Student: What chemical problem does this site on the DUF1934 family protein from Erysipelotrichaceae pose?

Tutor: Its strands offer many hydrophobic side chains, mixed with polar ones and bordered by loops. A binder has to cover the greasy surface without leaving polar groups buried and unpaired. All structures and binding changes here are a computational model's predictions, with nothing measured.

Student: The target sequence is: MTPFIVLKDLTNDEVVYEGEGTIRTQGGLQVIEFGGKDGAFRYSFDDRHCEITSRQEVTVHLNVGLDPVSHGWIDTPYGRIDVETFTKKYEIQNNVVEVAYTLSLHGNEQLFHFKLEIQEKE

The starting design, a 67-residue minibinder, is: MSEEEEEEIEEELKEKMKEIVEKTPPKDAKKLFDKVFKLLSENELGESVYKNVLSIFYLLLLKKFAI

The predicted pose of the binder on its target:
Amino acid sequence: MTPFIVLKDLTNDEVVYEGEGTIRTQGGLQVIEFGGKDGAFRYSFDDRHCEITSRQEVTVHLNVGLDPVSHGWIDTPYGRIDVETFTKKYEIQNNVVEVAYTLSLHGNEQLFHFKLEIQEKE
Amino acid sequence: MSEEEEEEIEEELKEKMKEIVEKTPPKDAKKLFDKVFKLLSENELGESVYKNVLSIFYLLLLKKFAI
Repeated sequence: MTPFIVLKDLTNDEVVYEGEGTIRTQGGLQVIEFGGKDGAFRYSFDDRHCEITSRQEVTVHLNVGLDPVSHGWIDTPYGRIDVETFTKKYEIQNNVVEVAYTLSLHGNEQLFHFKLEIQEKE
Repeated sequence: MSEEEEEEIEEELKEKMKEIVEKTPPKDAKKLFDKVFKLLSENELGESVYKNVLSIFYLLLLKKFAI
């Protein structure tokens, strides 16, 4: 059975993805991919760190985790843009990955708060 | 251009950025970028305002893509 993935945006109290995904273990990390036929989102994580990748016409790569200050980047048609992340919450429990972080770019900040739930079949 | 005029343009552009991001489907990212950069190029912006508005656009984009 294919695992069912729910991604919720807790800043807006919205479900932003609900559907099938894939789960695998790679080098001691859990890797979850979801978001359609091209796997638009990827969470690669262990108990200390999560790499979040989004791939469409824009590629985003972020690092969040127990080390609160980290970096990421955005690959755009107009070039690569570096961003700084500051993790406010990183928790993994009962097939739920919860992340809260701010992204900073040129003195502008935005809070992101997501809950990723993996619903496994028996 | 006066500082007050530049601030008014900056706020207007931020509102237009929000509208463009909300109305453009995610899979049309190239179209989204083309609209945004055309809008920016139609205004003679100082570097600081340009970077600030562009940064807001990127943060809105990331929010829309749930990243």

How does it sit?

Tutor: Its second helix lies against the target's loops around E57 and Y78, while its third helix and tail reach across the strands. Each variant is compared with the incumbent, the best design so far.

Student: What does L60Q do?

Tutor: It ties in silico, so the start remains the incumbent. Neither side chain at this third-helix position touches the target steadily, which probably explains why a polar one is tolerated.

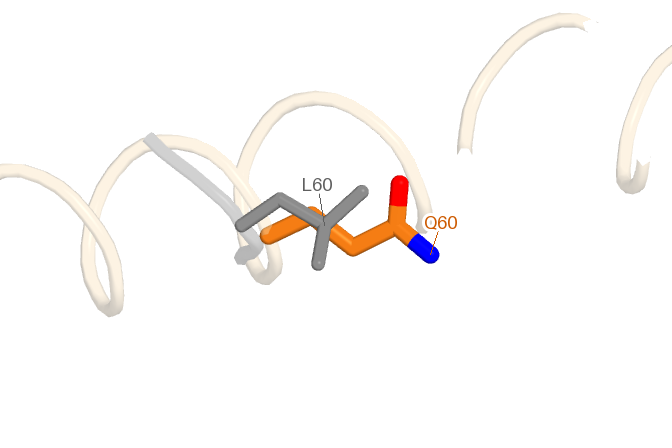
L60Q, with no target residue close enough to draw; close-ups show old side chains gray, new ones orange and target residues blue. Only one of the repeated predictions is pictured each time, with dashes for its possible hydrogen bonds; some don't hold up in repeat predictions, and the text doesn't count them.

Student: And K63R+A66N?

Tutor: This variant outperforms in silico and becomes the incumbent. In the third helix, arginine keeps lysine's hydrogen bond to the target's L111 backbone and its contact with F112, but loses the bond to T11. In the tail, asparagine meets target V16 and F114, as alanine did. Binder I67 also reaches target L62. Neither edit can be credited separately.

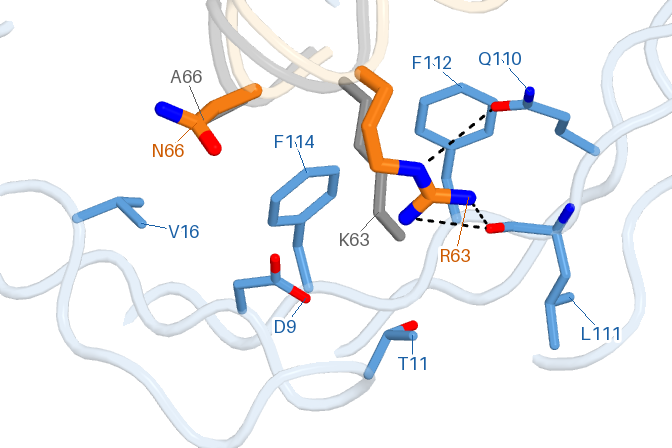
K63R+A66N with target D9, T11, V16, Q110, L111, F112 and F114.

Student: What about I56E+R63L?

Tutor: It underperforms in silico and is dropped, with no reliable placement on the target. Binder I56 had rested against target N108, and R63 had bonded to the L111 backbone. Leucine's side chain cannot donate that hydrogen bond, and glutamate brings charge to a packing position. Either could be responsible.

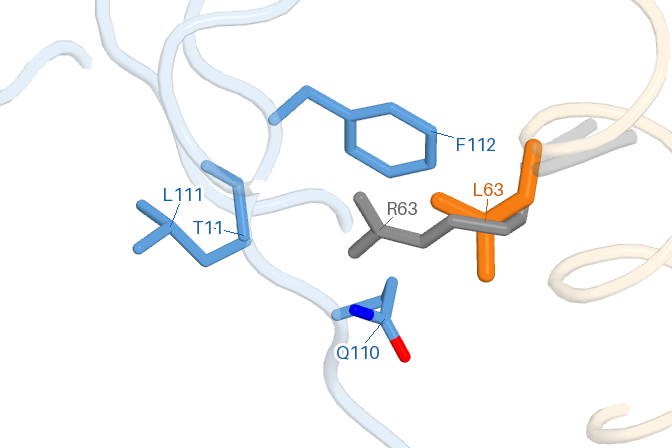
R63L with target T11, Q110, L111 and F112.

Student: How does F65L fare?

Tutor: Leucine outperforms phenylalanine in silico and is carried forward. This residue, ending the third helix, keeps its backbone hydrogen bond and packing with target Q56 but loses V58. A smaller side chain may fit more easily, though the contacts show no obvious gain.

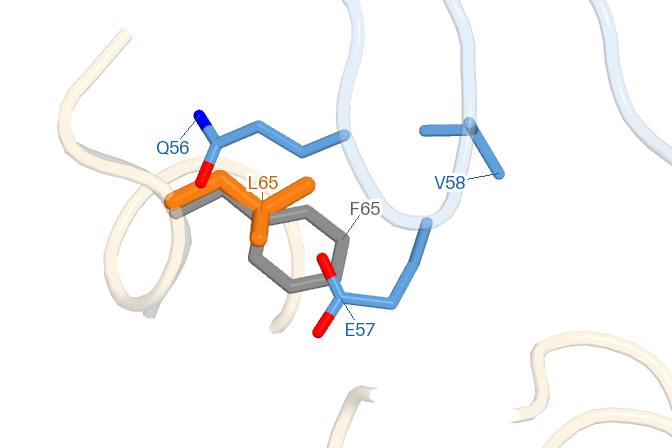
F65L with target Q56, E57 and V58.

Student: What happens with Y58E+L59R+L61K?

Tutor: The variant underperforms severely in silico, and its position on the target becomes uncertain. In the incumbent, which stays, Y58 covers target I81 and L105, L59 meets L103 and N108 through Q110, and L61 touches V58. Burying charges along this largely hydrophobic helix face is probably costly, but the blame cannot be divided.

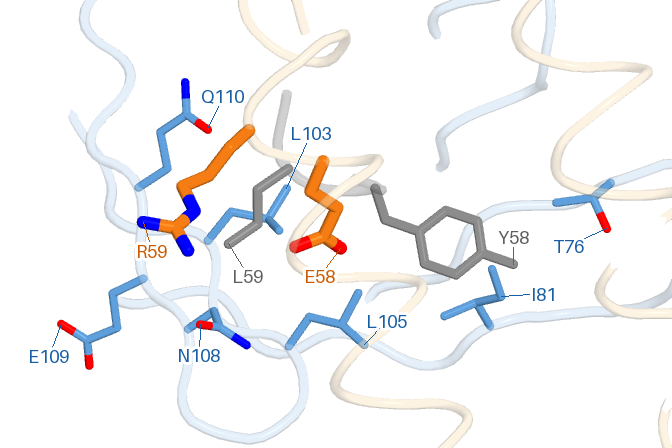
Y58E+L59R with target T76, I81, L103, L105, N108, E109 and Q110.

Student: And A29T+F33M+I67V?

Tutor: Together they outperform in silico, giving a new incumbent. In the second helix, T29 gains a backbone hydrogen bond to target E57 and trades P77 for V58. M33 keeps target T76 and Y78 but gives up V58 and P77. Terminal V67 retains S54, V60 and the backbone bond to Y101, reaching F41 in place of I52, T53 and L62. The gain may reflect an easier overall fit, and no single edit can claim it.

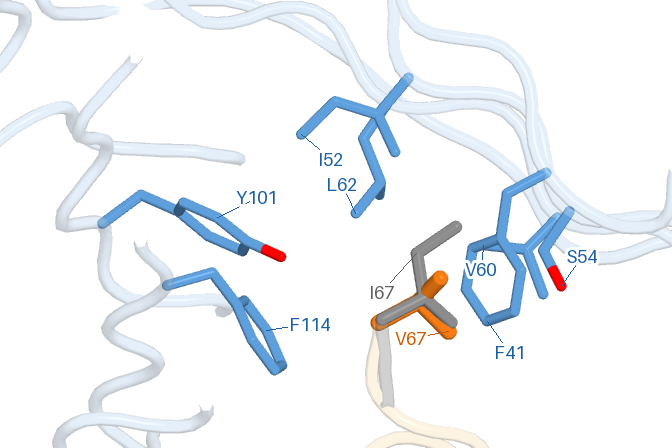
I67V with target F41, I52, S54, V60, L62, Y101 and F114.

Student: What does S55V do?

Tutor: It underperforms by a wide margin in silico and is discarded. Serine, in the third helix, sits against target L105, and valine adds H106 and N108. However, binder N52 loses its hydrogen bond to N108, and T29 lets go of target E57. The branched side chain may crowd this spot and shift the binder, so extra contact need not help.

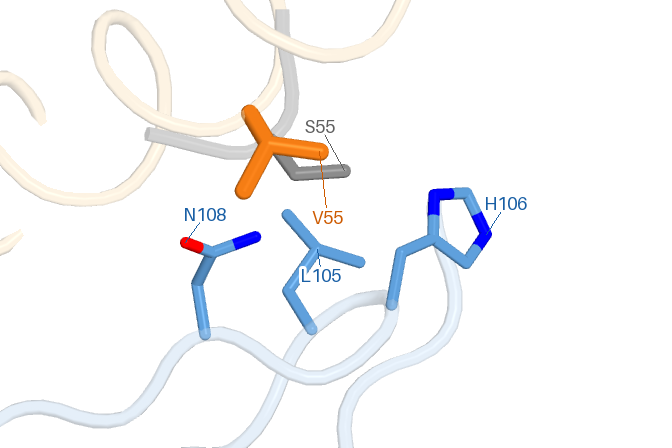
S55V with target L105, H106 and N108.

Student: And E44P?

Tutor: In silico it draws level, leaving the incumbent in place. Neither residue makes lasting target contact from this binder loop, which apparently accommodates proline's restricted backbone.

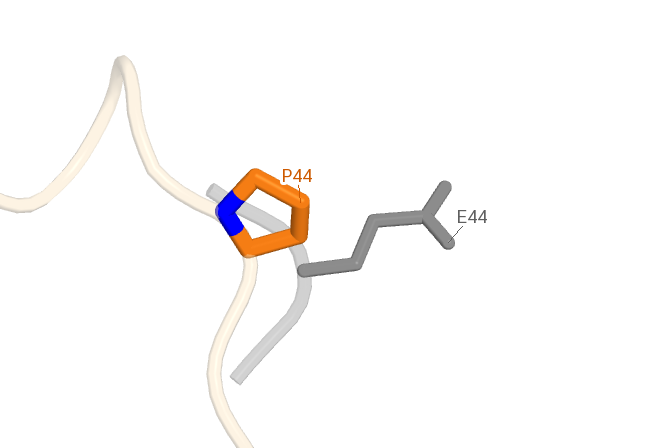
E44P, with no target residue close enough to draw.

Student: How about Y58I?

Tutor: The two are about even in silico, so tyrosine stays. Isoleucine loses target I74 but still covers I81 and L105. That suggests hydrophobic coverage matters more here than the ring or its hydroxyl.

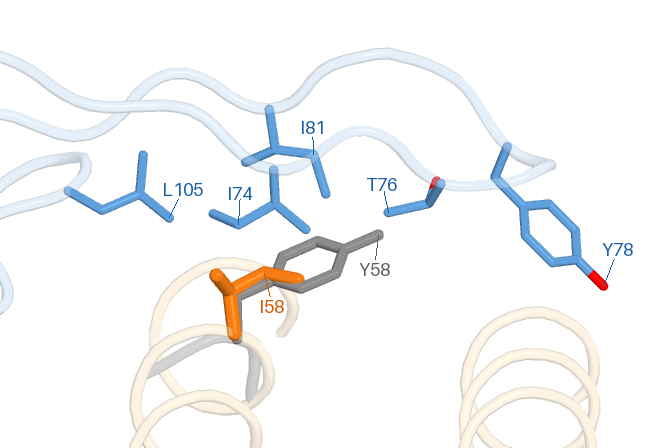
Y58I with target I74, T76, Y78, I81 and L105.

Student: What comes of L65I?

Tutor: It matches the incumbent in silico without replacing it. Leucine by now only grazes target F41, Q56 and V58, and isoleucine brushes F41, S54 and V60. Such light contact probably leaves little to distinguish the isomers.

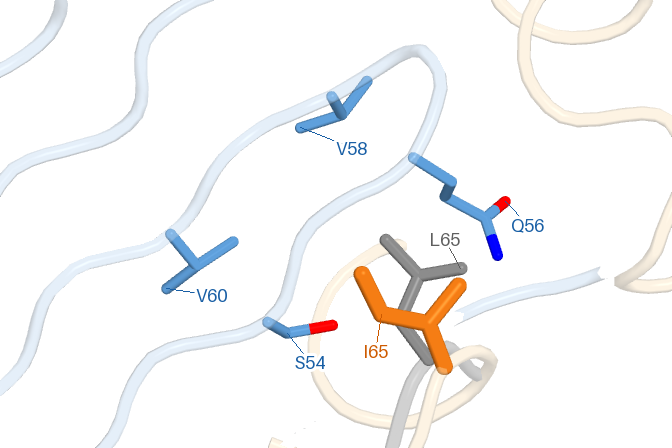
L65I with target S54, Q56, V58 and V60.

Student: And M33A?

Tutor: Alanine underperforms in silico, so methionine is kept. The contacts with target T76 and Y78 vanish, and binder Y58, L62 and R63 each lose some packing too. A methyl group seems too short to brace the second helix against this loop.

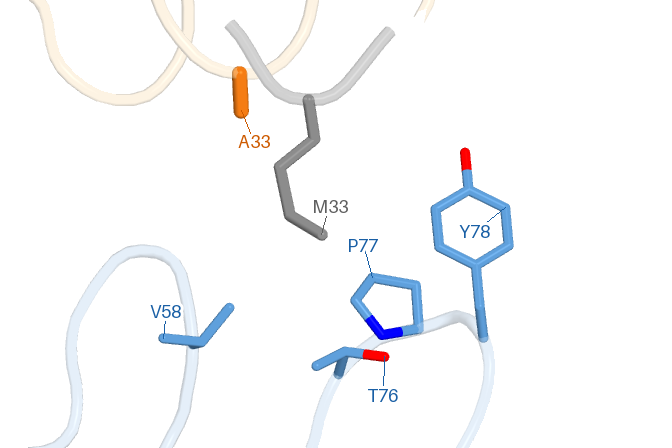
M33A with target V58, T76, P77 and Y78.

Student: What about Y58K?

Tutor: That edit underperforms in silico and is set aside. Lysine keeps target I81 and bonds to the D82 backbone, but leaves I74 and L105. Binder N52 and I56 also lose target N108, with N52 turning to H106. Since isoleucine is tolerated, the likely problem is a charged side chain covering the hydrophobic patch poorly.

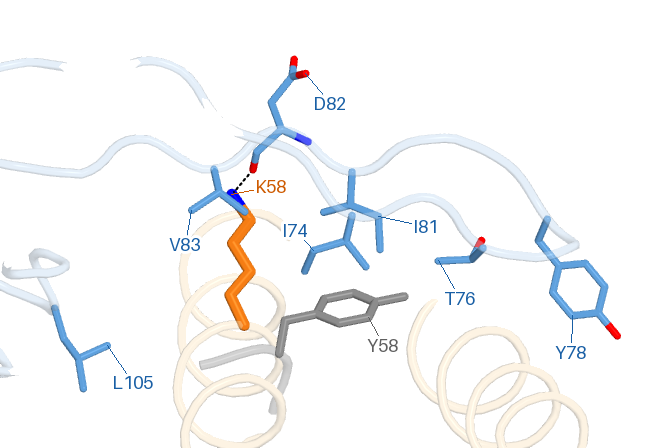
Y58K with target I74, T76, Y78, I81, D82, V83 and L105.

Student: How does K51P do?

Tutor: The incumbent holds, as proline underperforms in silico. Both residues touch target H106, so the contacts offer no explanation. Proline lacks a backbone NH and may distort the third helix.

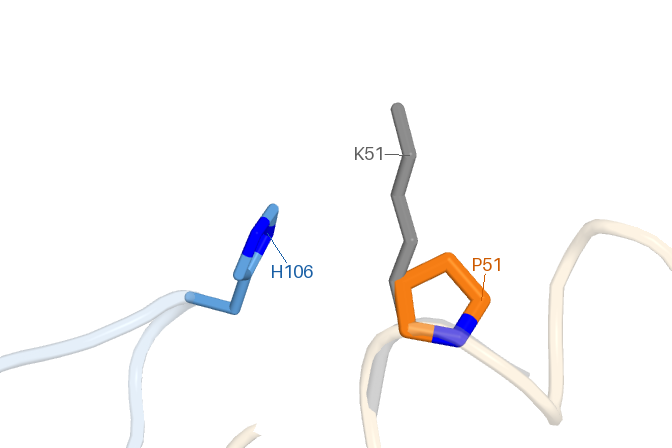
K51P with target H106.

Student: And K51N?

Tutor: There is no real difference in silico, and lysine stays. Asparagine gives up the contact with target H106, which therefore looks dispensable. That fits the idea that proline's cost lies in the backbone.

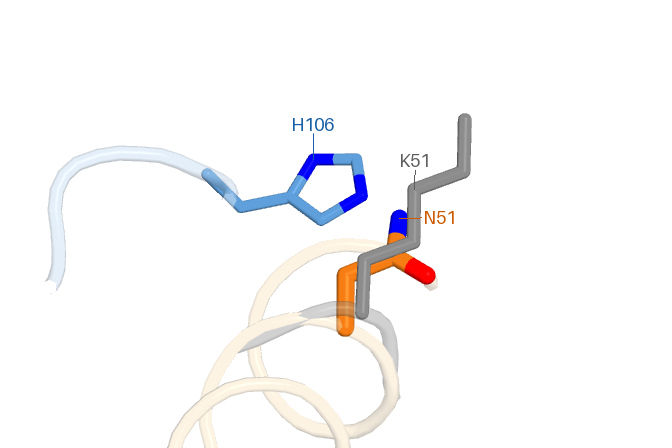
K51N with target H106.

Student: What happens with L59A+L65I?

Tutor: It underperforms heavily in silico and is rejected, lacking any dependable bound arrangement. L65I alone is neutral, so suspicion falls on L59A. Alanine probably cannot fill the space that leucine occupies against target L103, N108, E109 and Q110.

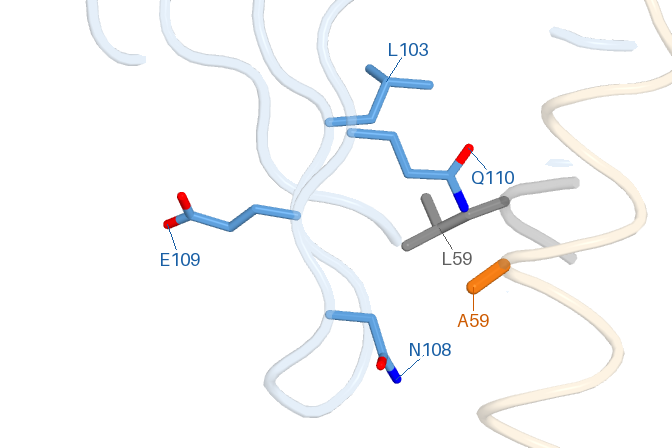
L59A with target L103, N108, E109 and Q110.

Student: And F37A?

Tutor: This variant underperforms in silico, so phenylalanine remains. Its ring, on the second helix, rests against target Y78, which alanine does not reach. Binder T29 also loses its backbone bond to E57. The aromatic pairing plausibly steadies this helix on the target.

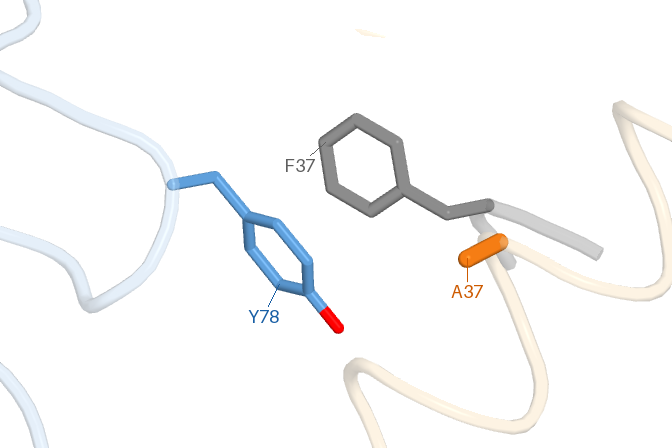
F37A with target Y78.

Student: What does K30L do?

Tutor: It outperforms in silico and becomes the incumbent. This second-helix position keeps its backbone hydrogen bond to target E57, and leucine adds packing against E57 and P77, although T29 loses its own packing with E57. Lysine had shown only the backbone bond, so a nonpolar side chain beside the proline ring seems more useful than a charge.

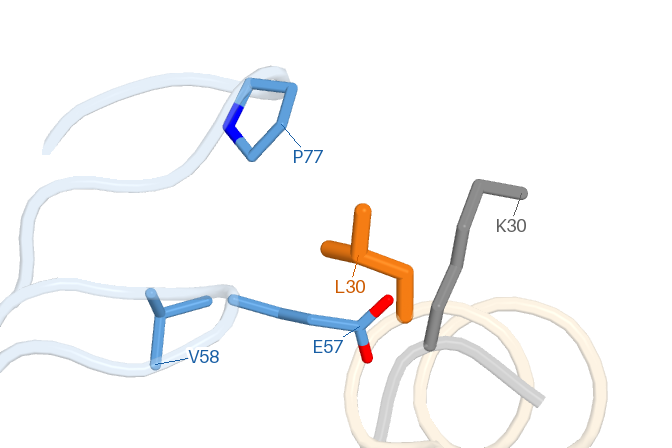
K30L with target E57, V58 and P77.

Student: Which design is best overall?

Tutor: The one carrying A29T+K30L+F33M+K63R+F65L+A66N+I67V. It far outperforms the start in silico, with a confidently predicted interface. Its sequence is: MSEEEEEEIEEELKEKMKEIVEKTPPKDTLKLMDKVFKLLSENELGESVYKNVLSIFYLLLLRKLNV

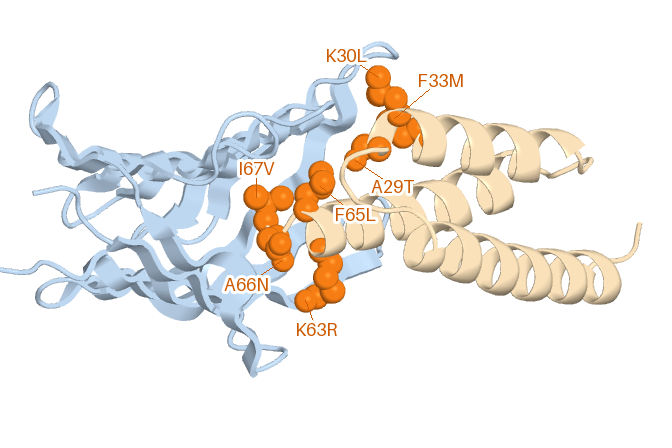
The final complex, with the target pale blue, the binder pale orange and side chains that differ from the start as orange spheres.

Student: So what does this target want from a binder?

Tutor: The predictions favor a hydrophobic third-helix face across the strands: leucine at 59 against target L103, tyrosine or isoleucine at 58 over I81 and L105, and binder L62, never varied, among target V60, I74, L103 and F112. On the second helix, they favor substantial nonpolar side chains, with L30 beside target P77, and M33 and F37 against Y78.

The best design also keeps polar links: binder N52 and a small serine at 55 bond to target N108, R63 to Q110 and the L111 backbone, and D34 to Y78. Backbone bonds tie positions 29 and 30 to target E57, and 67 to Y101. At 65, leucine is preferred to phenylalanine, and isoleucine does about as well.

The predictions argue against charge at 58, valine at 55, proline at 51 and alanine at 33, 37 or, probably, 59. Positions 44 and 60, which make no steady target contact, appear more forgiving.